Edit by edit: a nanobody against holo-[acyl-carrier-protein] synthase

The target, holo-[acyl-carrier-protein] synthase from Actinomycetota: MDHAGNIAGIGVDIVSVERIRVAAERSKAFLTRNFSDAELTYCLSQKEKYQHLAARFAAKEAVAKALGAGMKPTQVEVVHGPGGAPLARLSGTLQREHPDKRLFLSLSHDGEYAVAFCVAA

The starting nanobody binder, numbered sequentially: EVQLVESGGGLVQPGGSLRLSCAASGRTLSTFTVGWFRQAPGQEREFVALISSRGGRTDYSDSAKGRFTISRDNAKNTVYLQMNSLKPEDTGVYFCAAVDLVESFKFYWGQGTQVTVSS

In silico complex, binder last:
């Protein structure tokens, strides 16, 4: 039976949905700098688009904290895993420096805030 | 203004294949990122696949990877979704959307085409 090994890191981040909305409406460069085409295509297609964007922004920060690494936001992409559960996909130097890390994400939001939690193992 | 019409849906047995088409008029799709989404009754619209405007870069949901292929034919102003190894969980209405992720961030949606896997 495979078990998750030792936890290598933990990260949590909380993001204001309103701050994401203001940033996104003020500058389209904010969107393309922080989110992949797939993330934007999904999030902007949803009624509660800013909650979805805020959750992904928080997730990128939580992953960086769990890995103890600096990163460009687009090097962490939140994708849909089995059953729709969020998964983090790494790219670029971040992926090359952490090739064997397993990342587990949990996202939540309540209309005003989004929170993301990441365990690296 | 771009108008999108999906076609190619239908009833298919598990393990079967379908090819969906998203044909555009009004403007060329070559400058748009085009995505396929699906929605089962009572569920939120789910991302399936996209093909970017530049470079033809593609991306897929985990459920679509390895089974579905998105492609673009600029001469016919059409985007395709080849769906292989279909499962009952793939049942739903499939929508294409075209979006300009450079300037307007405006979405253009088709009407949808029904895909039903087995029964």
């Amino acid at each position: 039976m495979d078990h998750a090994g030792n936890i290598a890191g933990i990260g949590v981040d909380i993001v204001s949905v309103e701050r994401i909305r203001v940033a996104a409406e003020r500058s389209k460069a904010f969107l393309t700098r922080n989110f992949s085409d797939a993330e934007l295509t999904y999030c902007l297609s949803q009624k509660e688009k800013y909650q979805h964007l805020a959750a992904r922004f928080a997730a990128k920060e939580a992953v960086a904290k769990a890995l103890g690494a600096g990163m460009k936001p687009t090097q962490v992409e939140v994708v849909h895993g089995p059953g729709g559960a969020p998964l983090a996909r790494l790219s670029g130097t971040l992926q090359r420096e952490h090739p064997d890390k397993r990342l587990f994400l949990s996202l939540s939001h309540d209309g005003e805030y989004a929170v993301a939690f990441c365990v690296a193992a | 203004e771009v108008q999108l019409v999906e076609s190619g849906g239908g009833l298919v047995q598990p393990g079967g294949s379908l090819r969906l088409s998203c044909a555009a008029s009004g403007r060329t799709l070559s400058t748009f990122t085009v995505g396929w989404f699906r929605q089962a009754p009572g569920q939120e619209r789910e991302f399936v696949a996209l093909i970017s405007s530049r470079g033809g870069r593609t991306d897929y949901s985990d459920s679509a990877k390895g089974r579905f292929t998105i492609s673009r034919d600029n001469a016919k102003n059409t985007v395709y979704l080849q769906m292989n190894s279909l499962k009952p969980e793939d049942t739903g209405v499939y929508f294409c959307a075209a979006v300009d992720l450079v300037e307007s961030f405006k979405f253009y949606w088709g009407q949808g085409t029904q895909v039903t896997v087995s029964s």

Every structure and outcome here is a computer prediction, not a laboratory measurement.

Problem: Binder Leu101 packs against target Asp37 and Leu40, Phe105 against target Lys28, Leu31, Thr32 and Leu44, and Ser104 makes no steady contact. How should p.Leu101Asn + p.Ser104Asp + p.Phe105Trp rank against the starting design in predicted binding?

Solution: Below it. Asn101 only grazes target Asp37, and Trp105 leaves target Lys28 and Leu31. Lost hydrophobic packing may be responsible.

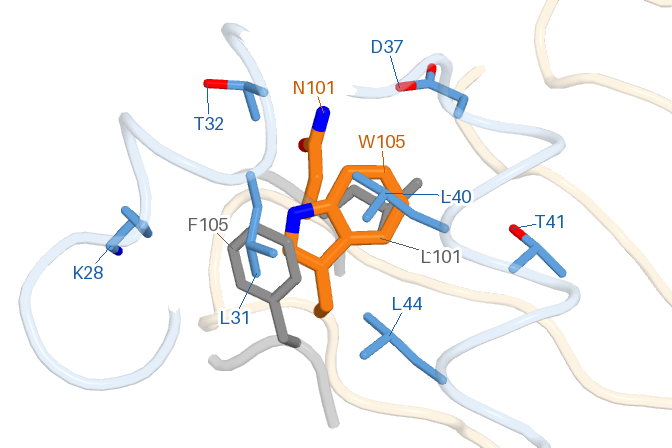
Edits p.Phe105Trp + p.Leu101Asn near target Leu31, Asp37 and Leu40, with old side chains gray, new ones orange and target residues blue. These views use one predicted model apiece and draw its polar contacts as dashes; the discussion ignores those that don't recur across predictions.

Problem: Binder Asp59 touches target Ala38 and pairs with Arg89 near the like-charged Glu77; Val99 brushes target Thr41; Ser104 is free. Is p.Asp59Thr + p.Val99His + p.Ser104Asn worth pursuing for predicted binding?

Solution: Yes, it becomes the running best. His99 hydrogen-bonds to target Thr41 and packs against Leu44, plausibly the gain, since Thr59 and Asn104 make only glancing contacts.

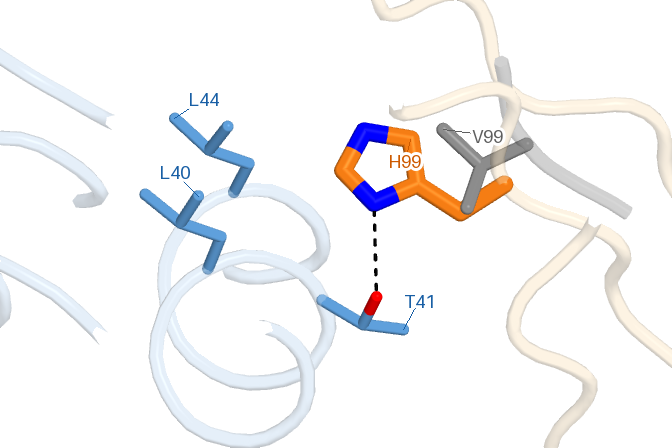
Edit p.Val99His with target Leu40, Thr41 and Leu44.

Problem: Binder Gly55 has no lasting target contact. Does p.Gly55Asp tend to improve or spoil predicted binding?

Solution: It spoils it badly. Asp55 makes no contact either, while binder Phe47 loses target Tyr42 and His80. Perhaps the CDR2 loop needs glycine's flexibility.

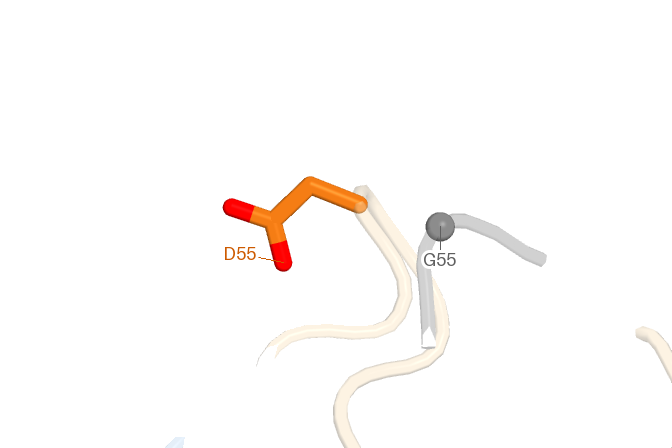
Edit p.Gly55Asp, with the old binder overlaid on the new pose and no target residue close enough to draw.

Problem: Binder His99 hydrogen-bonds to target Thr41, Phe105 covers target Lys28, Leu31 and Thr32, and Phe107 covers target Thr41, Leu44 and Ser45. In the model, does p.His99Tyr + p.Phe105Gln + p.Phe107Thr tighten or loosen the complex?

Solution: It loosens it greatly, leaving no reliable pose. Replacing two phenylalanines with polar residues probably strips away important packing.

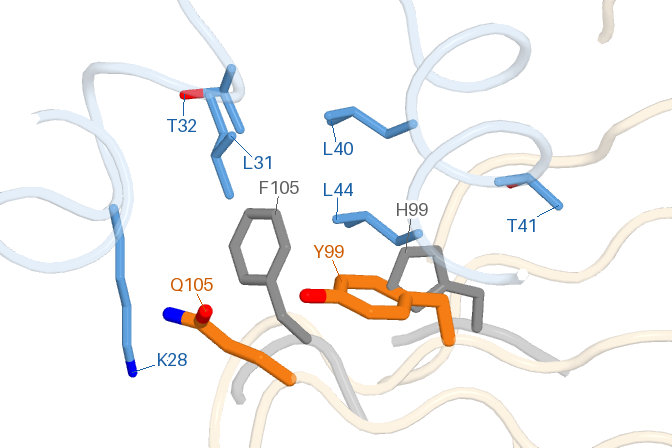
Edits p.Phe105Gln + p.His99Tyr near target Leu31, Thr41 and Leu44.

Problem: Binder Thr33 rests on target Thr41, Ser53 grazes target Asp37, and Arg57 forms a salt bridge with target Glu77 near Arg89. Explain what p.Thr33Ser + p.Ser53Arg + p.Arg57Ile does to predicted binding.

Solution: It impairs it. Ser33 hydrogen-bonds to target Thr41 and Arg53 pairs with target Asp37, but Ile57 hardly reaches its charged neighbors, which probably suit a polar residue better.

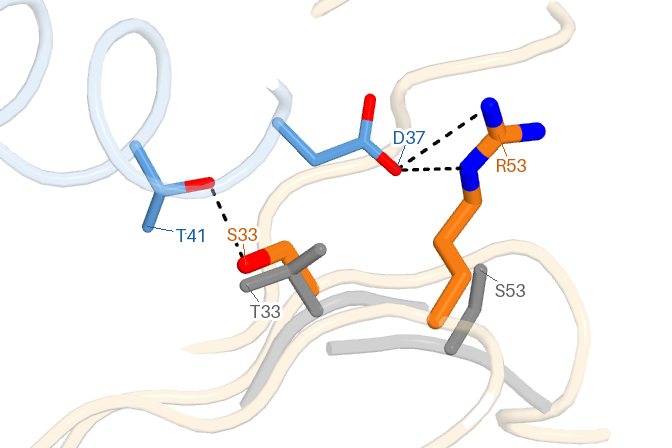
Edits p.Thr33Ser + p.Ser53Arg with target Asp37 and Thr41.

Problem: Binder Thr33 and Leu50 both touch target Thr41, Leu50 also meets Ala38, and Arg57 pairs with target Glu77. Where should p.Thr33Phe + p.Leu50Ala + p.Arg57Lys rank in predicted binding?

Solution: Far below the running best, with no trustworthy pose. Crowding at 33 or a gap at 50 could be responsible.

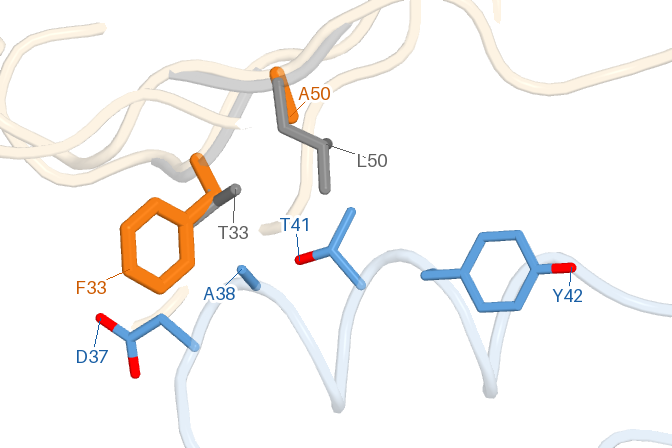
Edits p.Thr33Phe + p.Leu50Ala, overlaid on the earlier pose, near target Ala38 and Thr41.

Problem: Binder Leu50 lies against target Ala38 and Thr41. Is p.Leu50Trp worth pursuing?

Solution: Not for predicted binding, which is about unchanged, so leucine stays. Trp50 reaches target Asp37 and hydrogen-bonds to Thr41; the site apparently accepts bulk without rewarding it.

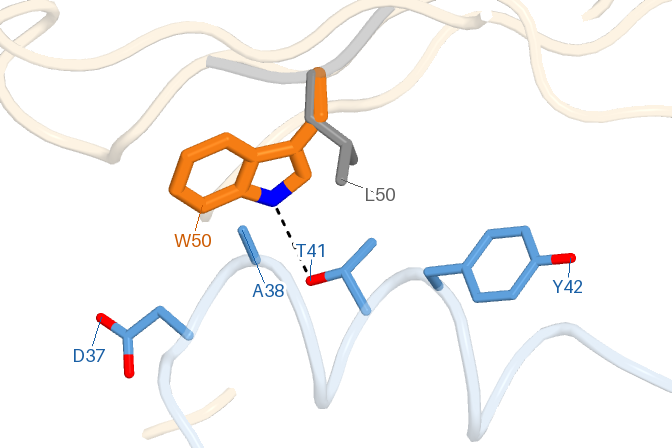
Edit p.Leu50Trp with target Asp37, Ala38 and Thr41.

Problem: Binder Arg57 pairs with target Glu77, Leu101 touches target Asp37 and Leu40, and Phe107 covers target Thr41, Leu44 and Ser45. Would p.Arg57Lys + p.Leu101Val + p.Phe107Tyr improve or spoil predicted binding?

Solution: It spoils it severely, and no dependable pose emerges. The edits look conservative, so the packing may be shape-sensitive.

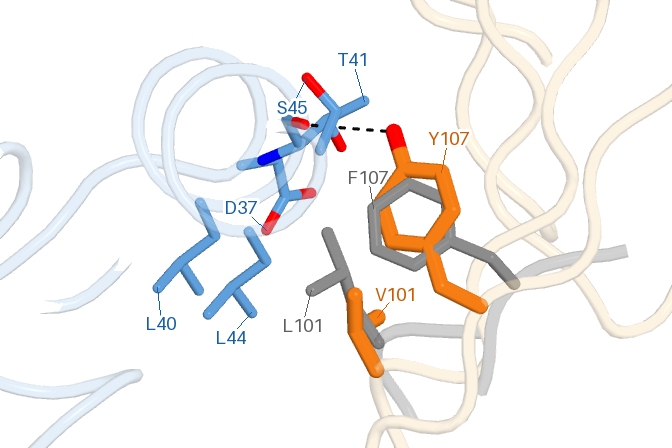
Edits p.Phe107Tyr + p.Leu101Val near target Leu40, Leu44 and Ser45.

Problem: Binder Leu101 meets target Asp37 and Leu40, Phe105 meets target Lys28, Leu31 and Thr32, and Glu103 has no steady partner. Does p.Leu101Gln + p.Glu103Leu + p.Phe105Glu tighten or loosen the modelled complex?

Solution: It loosens it sharply; the model cannot settle on a pose. Polar replacements probably suit the target's leucines poorly.

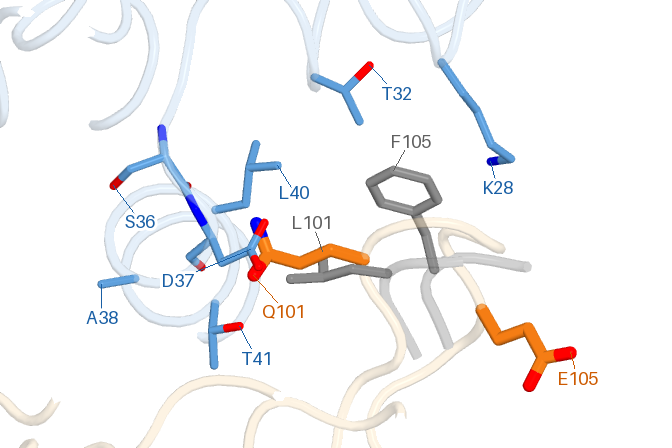
Edits p.Leu101Gln + p.Phe105Glu, overlaid on the earlier pose, near target Lys28, Asp37 and Leu40.

Problem: Binder Arg57 pairs with target Glu77, close to Arg89. Explain what p.Arg57Leu does to predicted binding.

Solution: It greatly impairs it, leaving the pose uncertain. A hydrophobic side chain likely fits badly beside two charged residues.

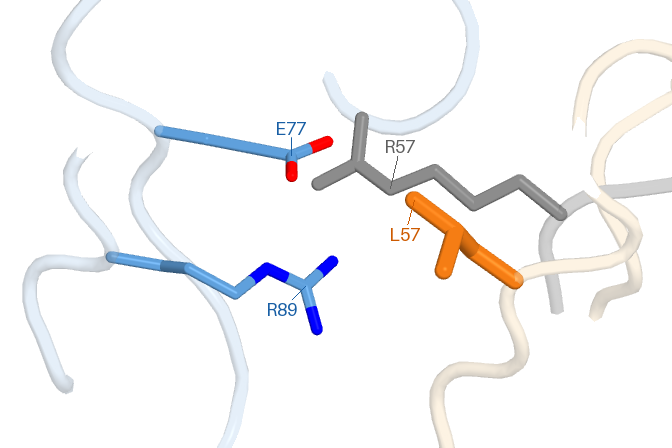
Edit p.Arg57Leu with target Glu77 and Arg89.

Problem: Binder Thr33 touches target Thr41, Leu50 target Ala38 and Thr41, and Phe105 target Lys28, Leu31 and Thr32. How should p.Thr33Val + p.Leu50Asn + p.Phe105Leu rank in predicted binding?

Solution: Far below the running best. The binder shifts: Asn50 hydrogen-bonds to target Asp37 and Thr41, and Leu105 reaches target Ala24 and Tyr50, but binder Phe47 loses target Tyr42 and His80. The new contacts apparently cannot compensate.

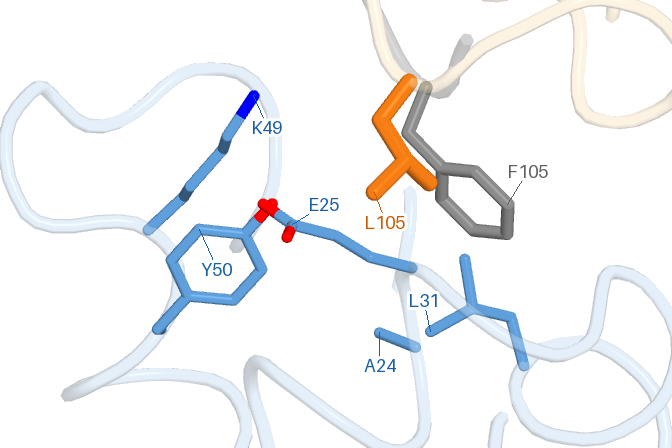
Edit p.Phe105Leu near target Ala24, Leu31 and Tyr50, with the old binder overlaid on the new pose.

Problem: Binder Val34 makes no steady contact, Arg57 pairs with target Glu77, and Leu101 touches target Asp37 and Leu40. Is p.Val34Met + p.Arg57Phe + p.Leu101Val worth pursuing?

Solution: No, it is predicted to bind far worse, without a credible pose. A hydrophobic residue at 57 is again a suspect.

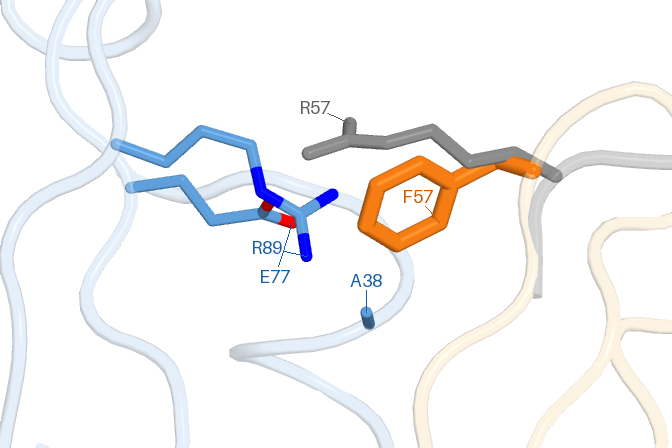
Edit p.Arg57Phe, overlaid on the earlier pose, near target Glu77 and Arg89.

Problem: Binder Leu101 packs against target Asp37 and Leu40. Does p.Leu101Val alone tend to improve or spoil predicted binding?

Solution: It tends to spoil it. Val101 keeps target Asp37 but loses Leu40 here, suggesting that the shorter side chain fits less well.

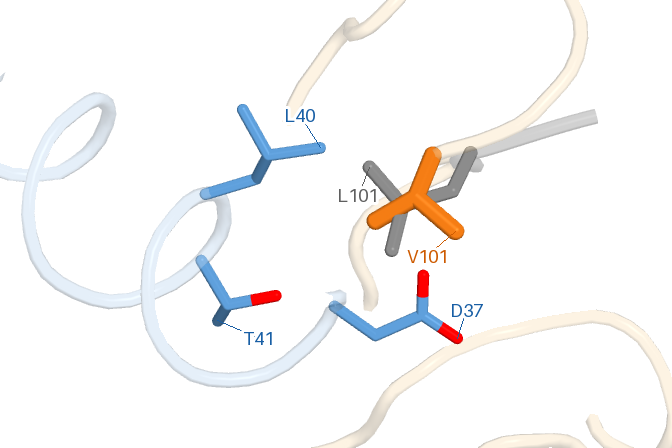
Edit p.Leu101Val with target Asp37 and Leu40.

Problem: Binder Thr59 only brushes target Ala38. In the model, does p.Thr59Asp tighten or loosen the complex?

Solution: It tightens it, and this variant becomes the running best. The restored aspartate now packs against target Val79 and His80, hydrogen-bonding to the histidine's side chain and backbone. The earlier gain therefore probably came from His99 or Asn104.

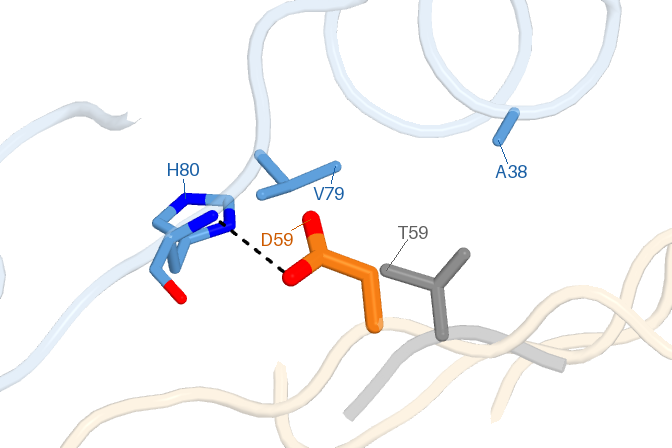
Edit p.Thr59Asp with target Ala38, Val79 and His80.

Problem: Binder Arg57 pairs with target Glu77, Leu101 meets target Asp37 and Leu40, and Phe105 meets target Lys28 and Leu31. Explain what p.Arg57Lys + p.Leu101Val + p.Phe105Ser does to predicted binding.

Solution: It impairs it. Lys57 keeps the salt bridge and Val101 both partners, but Ser105 merely skims target Leu44. Losing the ring likely adds to valine's cost.

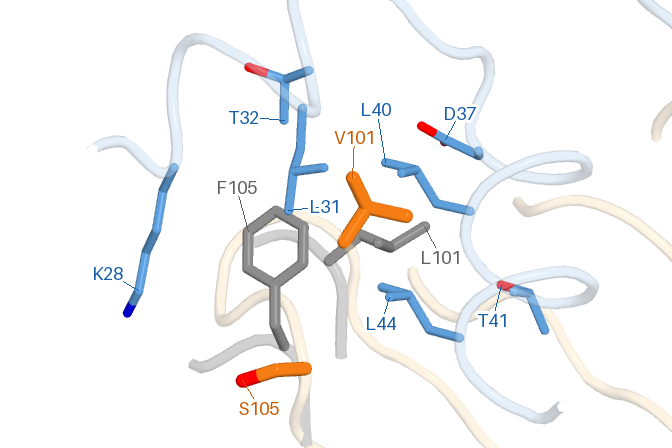
Edits p.Leu101Val + p.Phe105Ser near target Lys28, Leu31 and Leu40.

Problem: Binder Ser53 grazes target Asp37, His99 touches target Leu40 and Leu44 and hydrogen-bonds to Thr41, and Asn104 is free. Where should p.Ser53Pro + p.His99Phe + p.Asn104Ser rank in predicted binding?

Solution: Far below the running best. Phe99 keeps the packing but not the hydrogen bond, and binder Asp59 loses target Val79 and the His80 backbone. Proline may also distort CDR2.

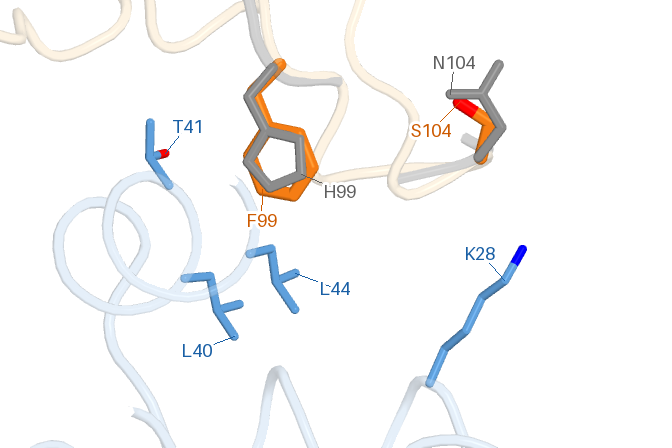
Edits p.His99Phe + p.Asn104Ser near target Lys28, Thr41 and Leu44.

Problem: Binder Ser53 lightly touches target Asp37. Is p.Ser53Arg worth pursuing?

Solution: Not by itself; predicted binding is about level, and the running best stands. Arg53 forms a salt bridge with target Asp37, perhaps offset by the cost of shedding water.

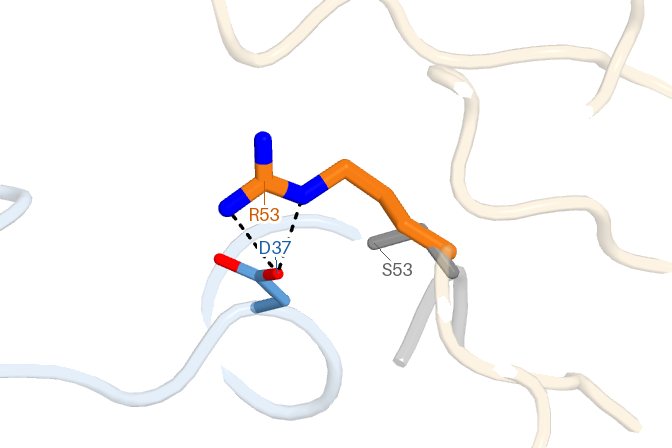
Edit p.Ser53Arg with target Asp37.

Problem: Binder Ser52 has no steady contact, Ser53 grazes target Asp37, and Arg57 pairs with target Glu77 near Arg89. Does p.Ser52Ala + p.Ser53Arg + p.Arg57Ser improve or spoil predicted binding?

Solution: It improves it, and all three edits are kept. Ala52 brushes target Asp37, Arg53 pairs with it, and Ser57 hydrogen-bonds to target Arg89. Since Arg53 alone changed little, relief of repulsion at 57 may matter, though no variant isolates it.

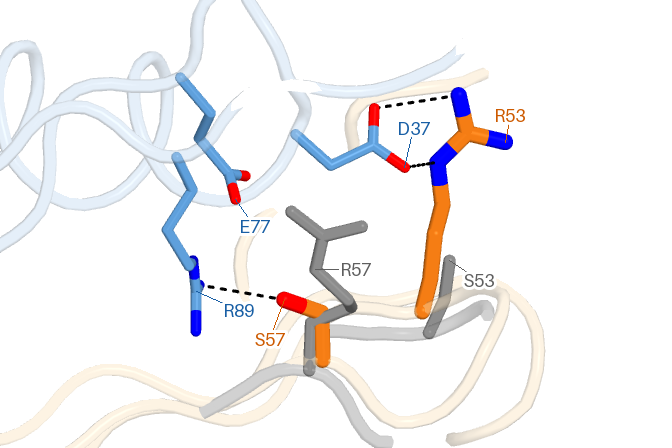
Edits p.Arg57Ser + p.Ser53Arg with target Asp37, Glu77 and Arg89.

This last variant is the overall best, predicted to bind far better than the start. It carries p.Ser52Ala + p.Ser53Arg + p.Arg57Ser + p.Val99His + p.Ser104Asn.

The final sequence: EVQLVESGGGLVQPGGSLRLSCAASGRTLSTFTVGWFRQAPGQEREFVALIARRGGSTDYSDSAKGRFTISRDNAKNTVYLQMNSLKPEDTGVYFCAAHDLVENFKFYWGQGTQVTVSS

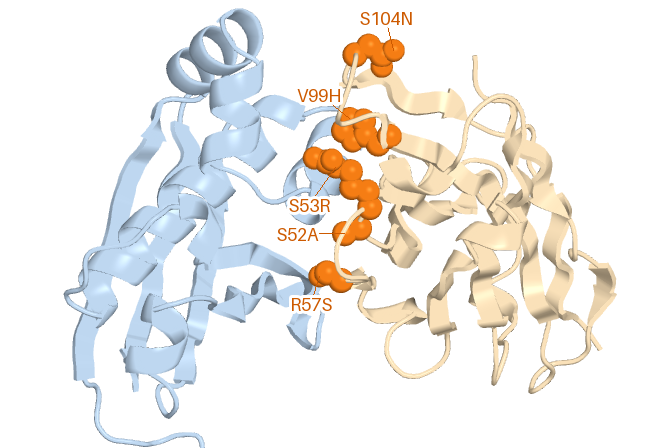
The final complex, target pale blue and binder pale orange, with side chains that differ from the start as orange spheres.

The predictions favor hydrophobic cover for the target's helices: binder Leu101 on target Leu40, Phe105 on target Lys28 and Leu31, Phe107 on target Leu44 and Ser45, and Phe47 and Leu50 around target Tyr42. Binder His99 adds both packing and a hydrogen bond at target Thr41.

Elsewhere they favor polar partners: binder Asp59 for target His80, and a small polar residue at 57 for target Arg89, with the Glu77 salt bridge dispensable. Arginine at 53 suits target Asp37 but gains little alone. They disfavor hydrophobic residues at binder position 57, aspartate in place of Gly55, and smaller or polar replacements for Leu101 and Phe105.